Shaping a nanobody against a bacterial CheW-like domain

The target is a bacterial protein with a CheW-like domain, a fold best known from chemotaxis signalling. The binder is a nanobody of 112 residues.

Target sequence: MAVHEPEARQSYLVFACGSSWYAVPADSAAEVVTFPELTRVPGAPAHLLGVFAHRGEVIPVVDMGLLVGGASQSSRRAVLVRLPRGTLALTATTVAGVSPVTGALEPLGSAGVQVHLRGPAKSGPRDVAVIDPEGLFDHLSQGA

Starting nanobody: EVQLVESGGGLVQAGGSLRLSCVASGITIGDAALAWYRQPPGNERDWVATIGKTRALYADSVKGRFTVSRDNAKNTLYLQMNSLEPEDTATYYCWDFDDDIWGQGTLVTVSS

Modelled complex:
Amino acid sequence: MAVHEPEARQSYLVFACGSSWYAVPADSAAEVVTFPELTRVPGAPAHLLGVFAHRGEVIPVVDMGLLVGGASQSSRRAVLVRLPRGTLALTATTVAGVSPVTGALEPLGSAGVQVHLRGPAKSGPRDVAVIDPEGLFDHLSQGA
Amino acid sequence: EVQLVESGGGLVQAGGSLRLSCVASGITIGDAALAWYRQPPGNERDWVATIGKTRALYADSVKGRFTVSRDNAKNTLYLQMNSLEPEDTATYYCWDFDDDIWGQGTLVTVSS
Repeated sequence: MAVHEPEARQSYLVFACGSSWYAVPADSAAEVVTFPELTRVPGAPAHLLGVFAHRGEVIPVVDMGLLVGGASQSSRRAVLVRLPRGTLALTATTVAGVSPVTGALEPLGSAGVQVHLRGPAKSGPRDVAVIDPEGLFDHLSQGA
Repeated sequence: EVQLVESGGGLVQAGGSLRLSCVASGITIGDAALAWYRQPPGNERDWVATIGKTRALYADSVKGRFTVSRDNAKNTLYLQMNSLEPEDTATYYCWDFDDDIWGQGTLVTVSS
């Protein structure tokens, strides 16, 4: 059962994709997987690498590097983020653990995916972008 | 001063078991974000398992065979490794994410 806490004090699963660090609320982070060969989705944006079947679900894999306008990372590992409307796989090159995050949780930008990334925030010595998973799901569902 | 010291590595036959220890000093591991990584010969370090406050997460390659735990009284993180395979041969490191501190590593060799 998820416990409601002030946003700045909620526990997060912290991971990196390349040199950028991200955090998702721990109660949304279902597991970390190594995904198999993906099925491509015709017409999908570049950051949607494809889909795979996992435990009876079809799960899209989102390349976090491409999503934020950077370079693709060669990783077969992903953090599964489970939401009422479905599960997303977010690529991860490094998995740290479940940790508190401190700082301001304001949108990092005024448009696009940056509206759903929050900060400035820290986990230990590292700057992290806190993902709003519901907002990210909405962003991706609109074809962006 | 924060230190992590791994031990318990050695030579073991395939199908065998081994328990690694990571003794911490300078921190209290009860609330720390700690992970096990391994570096196979000639390869980069790769994630094995993470233990947080409420749960542990495992890489698919070790899930069901390895268990991470901690003993707060001894300030020690453990990695119980069962059903070992030659592909598990590596130097195993514990990592304190919050302080960005690695141990020196302990070598595990699994023979066929």

Residues are numbered sequentially along each chain, with no antibody numbering scheme. The site on the target is mostly strand: Leu13, Val14, Trp21, Val32 to Thr34, Arg77 and the stretch from Thr94 to Ser99. A loop from Ser123 to Arg126 completes it.

All structures and binding outcomes here are computed, not measured. Each design is a mutated copy of the template, meaning the best design so far. The first template is the starting nanobody, which the model cannot place on the target with confidence, so its residues have no known contacts.

Design 1. The nanobody takes Tyr58Leu in CDR2, plus Trp95Val and Asp98Phe in CDR3. Together they make predicted binding weaker. The placement stays uncertain, and no single mutation can be blamed. The template is unchanged.

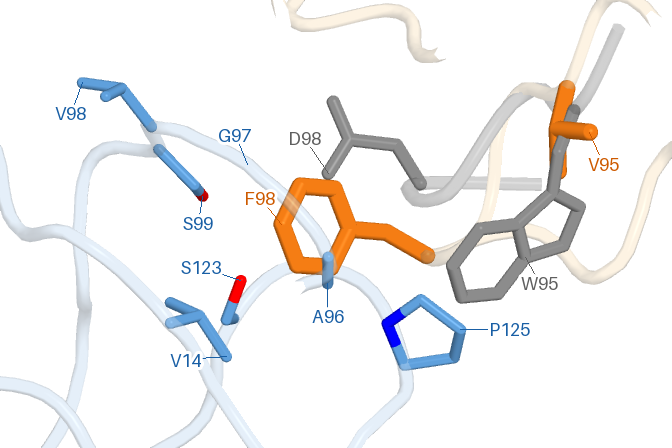
Asp98Phe and Trp95Val near target Val14, Ala96 to Ser99, Ser123 and Pro125, with old side chains gray, new ones orange and target residues blue. Throughout, dashed lines are the polar contacts of just the one model drawn; some don't hold up in repeat predictions, and the text doesn't count them.

Design 2. Phe97Thr replaces an aromatic ring in CDR3 with a small polar side chain. For predicted binding, this is harmful, and it is dropped. Losing hydrophobic surface may matter, though there is no reliable pose to check that against.

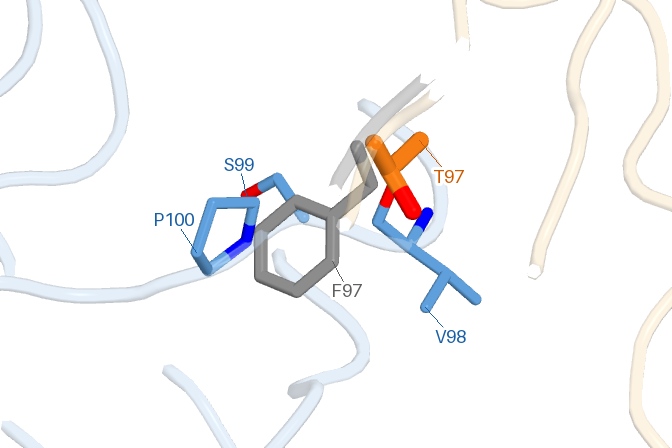
Phe97Thr beside target Val98, Ser99 and Pro100, with the old binder overlaid on the new pose.

Design 3. Leu57Met puts a more flexible hydrophobic side chain in CDR2. Afterwards, the binder is expected to hold the target more loosely than the template does. Its position remains unresolved, so contacts offer no explanation. Leu57 stays.

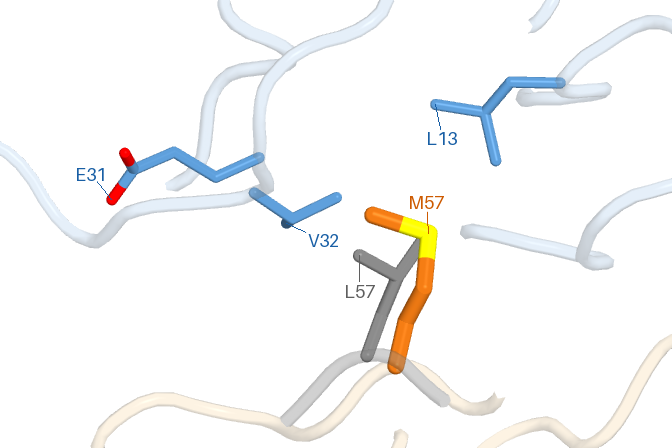
Leu57Met with target Leu13, Glu31 and Val32.

Design 4. Trp95Asp trades the largest ring system for a short acid in CDR3. From what the model says, this likely diminishes binding. Both replacements of Trp95 so far remove aromatic bulk, which may be the cost, but neither yields a dependable complex. The tryptophan is kept.

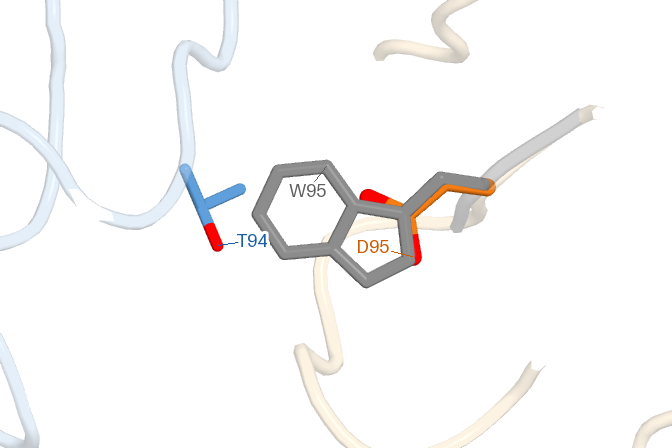
Trp95Asp near target Thr94, with the old binder overlaid on the new pose.

Design 5. Arg55Gly removes a long, positive side chain from the binder's CDR2. The mutation makes modelled binding weaker and is discarded. With the docking still in doubt, the cause is unclear.

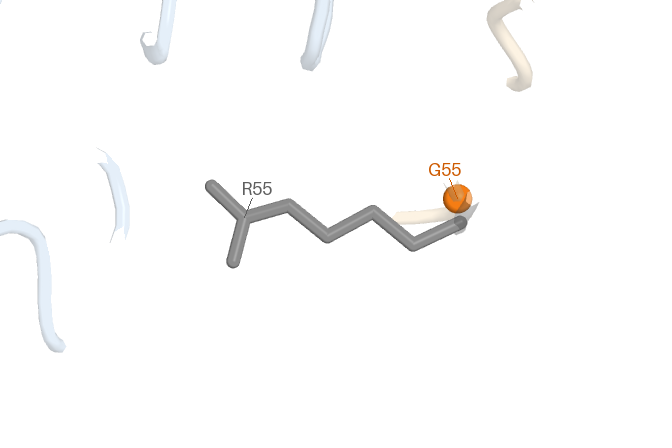
Arg55Gly, with the old binder overlaid on the new pose and no target residue close enough to draw.

Design 6. Ala33Phe in CDR1 joins Phe97Trp and Asp98Phe in CDR3, all adding aromatic bulk. The combination is predicted to be harmful and is set aside. These larger rings do not settle the nanobody onto a site, and their separate effects are unknown.

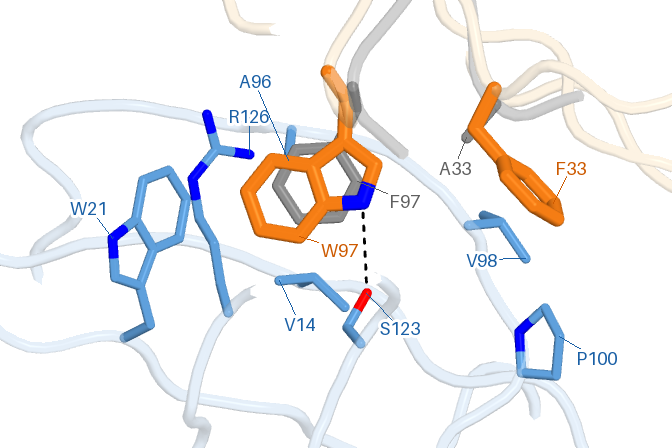
Phe97Trp and Ala33Phe among target Val14, Trp21, Ala96, Val98, Ser123 and Arg126.

Design 7. Ala35Gly, Leu57Pro and Asp100Asn change one residue in each CDR. The computed grip on the target is looser than the template's, and the pose is again uncertain. Glycine and proline could disturb the binder's backbone, but that is conjecture. None of the three is kept.

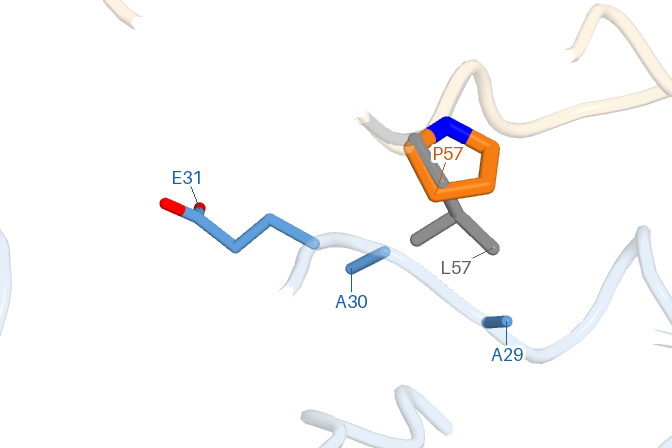
Leu57Pro near target Ala29, Ala30 and Glu31, with the old binder overlaid on the new pose.

Design 8. Gly52Gln and Arg55Lys in CDR2 come with Phe97Met in CDR3. The model suggests that they diminish binding. No trustworthy interface appears to explain why, and the starting nanobody remains the template.

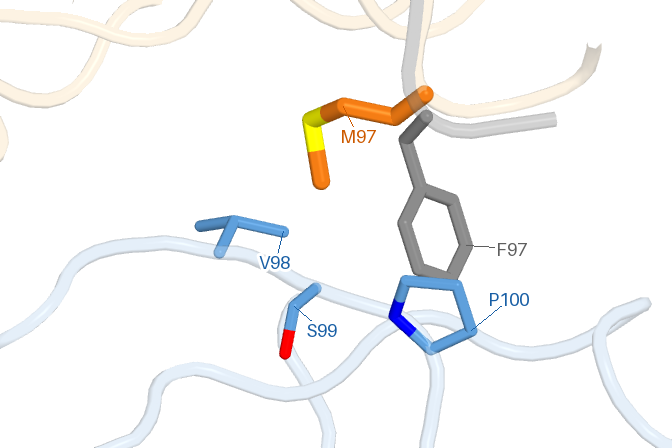
Phe97Met beside target Val98, Ser99 and Pro100, with the old binder overlaid on the new pose.

Design 9. Ala33Leu lengthens a small hydrophobic side chain in CDR1. It makes predicted binding stronger, and the nanobody now has a defined pose, with Leu33 resting against target Ala96 and Gly97. Those two residues have almost no side chain, so they probably leave a shallow patch that leucine can reach and cover better than alanine. This design becomes the template.

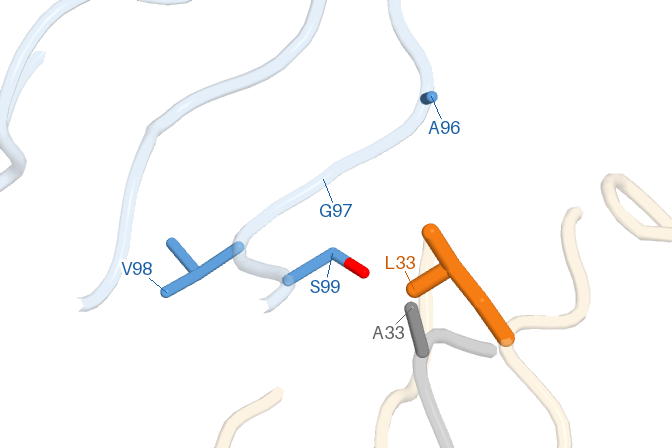
Ala33Leu with target Ala96, Gly97, Val98 and Ser99.

Design 10. The mutations are Leu33Pro, Thr50Val and Phe97Val. In the template, Leu33 and CDR2's Thr50 both lie against target Ala96 and Gly97, and Thr50 hydrogen bonds to the Ala96 backbone. Phe97 touches target Val14, Trp21, Ala96, Ser123 and Arg126, and its backbone hydrogen bonds to Arg126. For predicted binding, the trio is very harmful, and the defined pose is lost. Valine has no hydroxyl to replace that of Thr50, and the other two mutations shrink contacting side chains, so any of them could be responsible. The template stands.

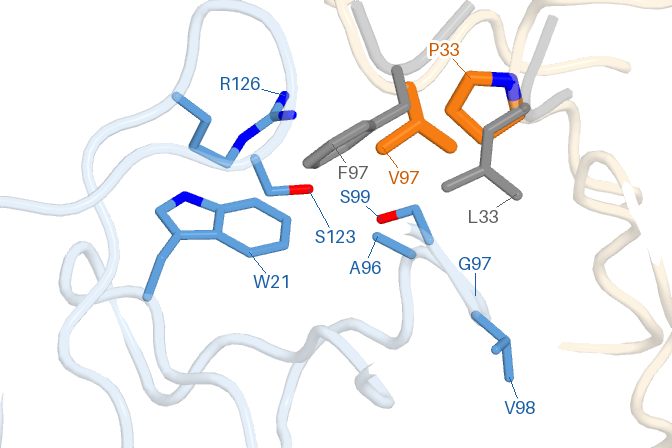
Phe97Val and Leu33Pro with target Trp21, Ala96 to Ser99, Ser123 and Arg126.

Design 11. Leu33Gln, Leu57Ile and Phe97Met alter the same two contact residues in CDR1 and CDR3, along with Leu57, which leans on target Val98. The binder is then expected to hold on far more loosely than the template, and it can no longer be placed reliably. A polar amide at 33 and the missing ring at 97 are plausible causes, though the three effects cannot be separated. All are dropped.

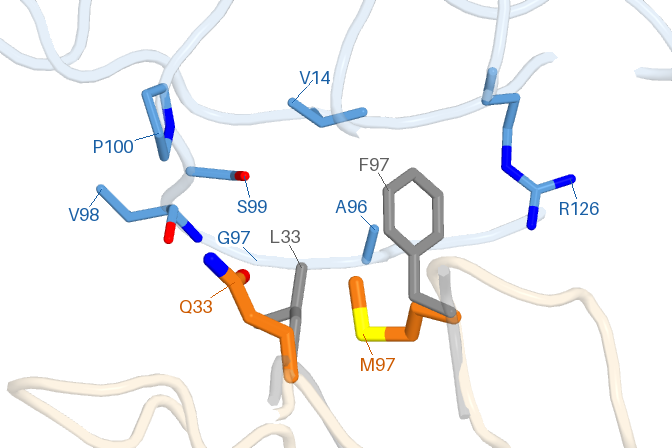
Phe97Met and Leu33Gln near target Val14, Ala96 to Pro100 and Arg126, with the variant overlaid on the template's pose.

Design 12. This one combines Arg55Ser, Tyr58Trp and Phe97Tyr. The binder's Arg55 only grazes target Ala30 and Val98, Tyr58 has no consistent contact, and Phe97 sits between the target's strands and loop. By the model's account, the set likely enhances binding. Tyr97 keeps the ring contacts and the backbone bond to Arg126, and adds hydrogen bonds to both the side chain and backbone of target Ser123. Ser55 just brushes Val98, while Trp58 makes no lasting contact. The tyrosine hydroxyl is an appealing explanation, but it is not tested alone. All three mutations enter the template.

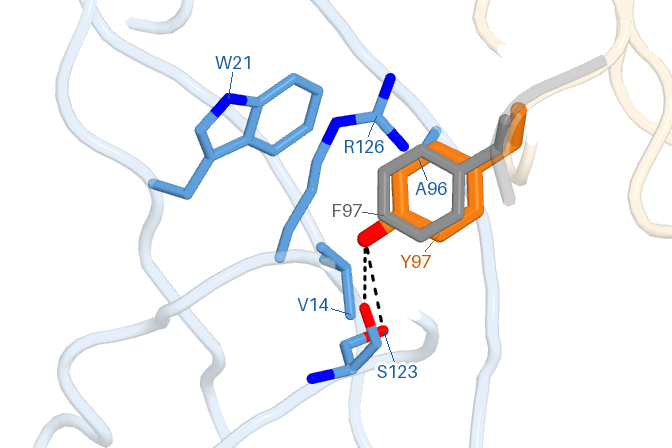
Phe97Tyr among target Val14, Trp21, Ala96, Ser123 and Arg126.

Design 13. Ala56Lys adds a positive charge at a CDR2 position with no stable target contact. It makes computed binding stronger. Lys56 has no stable contact either, but its neighbours gain some: Ser55 now sits against target Val98, and Leu57 against Gly97. The benefit may be indirect, through a small shift in the loop. Lys56 is carried forward.

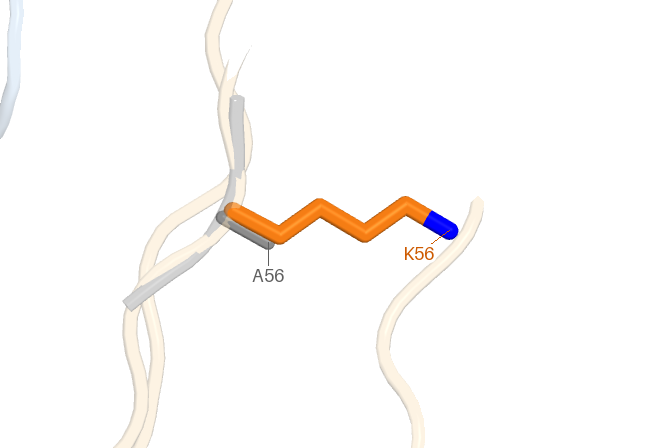
Ala56Lys, with no target residue close enough to draw.

Design 14. Leu33Asp puts an acid in place of the leucine covering target Ala96 and Gly97. In the prediction, this is very harmful to binding. Asp33 leaves that patch and only skims target Val98 and Ser99. The binder also loses the packing of Leu57 with Gly97, Trp95 with Trp21 and Asp100 with Arg126, while its Lys63 comes near the like-charged Arg55 of the target. A charge is costly to bury on a nonpolar patch, which probably pushes the whole interface out of line. Leu33 stays.

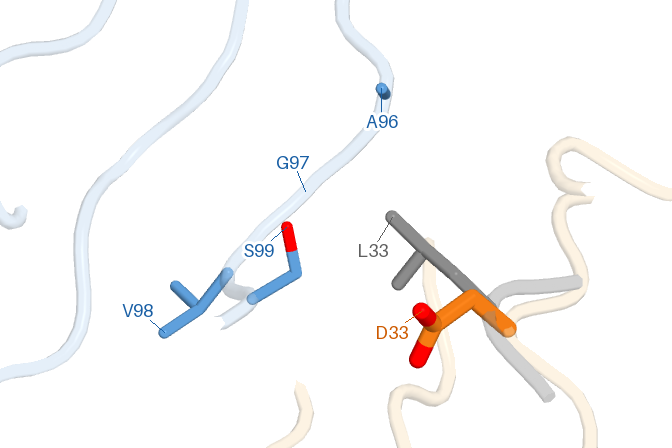
Leu33Asp with target Ala96, Gly97, Val98 and Ser99.

Design 15. Gly52Ser adds a small hydroxyl side chain to a CDR2 residue that makes no regular target contact. The binder is predicted to hold on about as tightly as the template does. Ser52 hydrogen bonds to the backbone of target Val98, but the binder's Asp100 stops packing against Arg126, and the two changes may cancel. The template keeps Gly52.

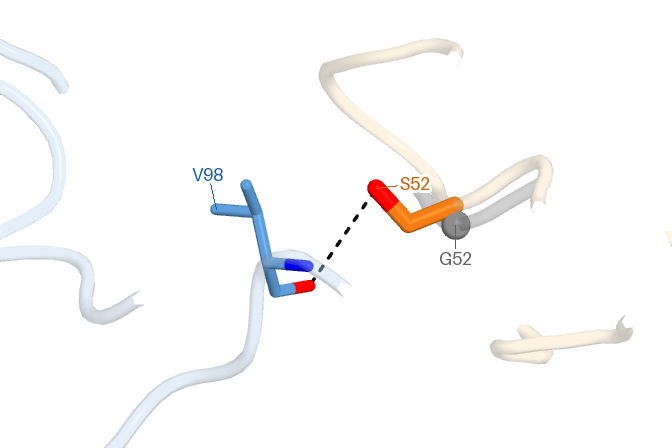
Gly52Ser beside target Val98.

The best overall is design 13, carrying Ala33Leu, Arg55Ser, Ala56Lys, Tyr58Trp and Phe97Tyr. Its predicted binding is far better than the starting nanobody's, and its interface is modelled with confidence.

Final sequence: EVQLVESGGGLVQAGGSLRLSCVASGITIGDALLAWYRQPPGNERDWVATIGKTSKLWADSVKGRFTVSRDNAKNTLYLQMNSLEPEDTATYYCWDYDDDIWGQGTLVTVSS

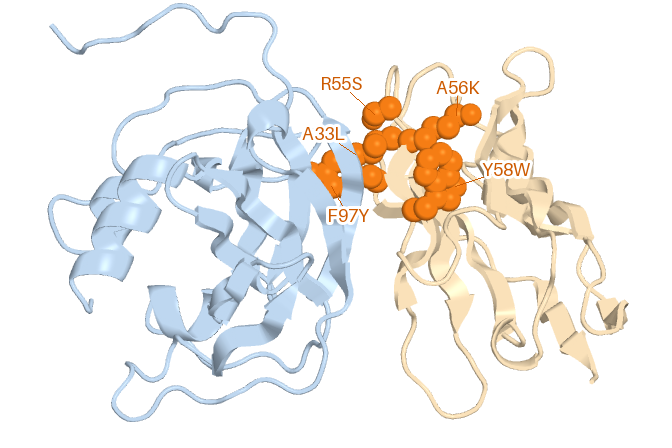
The whole final complex, with the target pale blue, the binder pale orange and side chains that differ from the start as orange spheres.

The predictions favor a binder that covers the target strand from Thr94 to Val98 with mostly nonpolar side chains while hydrogen bonding to its backbone. The clearest preference is a medium-sized hydrophobic residue at binder position 33, where leucine over Ala96 and Gly97 beats both alanine and aspartate. Thr50, Ser55 and Leu57 extend that cover, and Thr50 and framework Tyr37 bond to the backbone of target Ala96 and Val95 respectively.

In CDR3, the predictions favor aromatic rings. Trp95 meets target Trp21, Thr94 and Ala96, while Tyr97 reaches from Val14 and Trp21 to the loop, where it hydrogen bonds to Ser123 and Arg126. Binder acids pair with the target's arginines, Asp100 with Arg126 and Asp46 with Arg77. From the framework, Trp47 lies against target Val32, Arg77 and Val95, and Asp60 hydrogen bonds to Thr34, although no design tests the framework residues. Lys56 is favored without a steady contact of its own.

The predictions argue against a charge on the Ala96 and Gly97 patch and against giving up the rings at binder positions 95 and 97, though the evidence for the rings comes from combined mutations or uncertain poses. They also suggest judging a new hydrogen bond by what happens across the whole interface, since a contact may be lost elsewhere.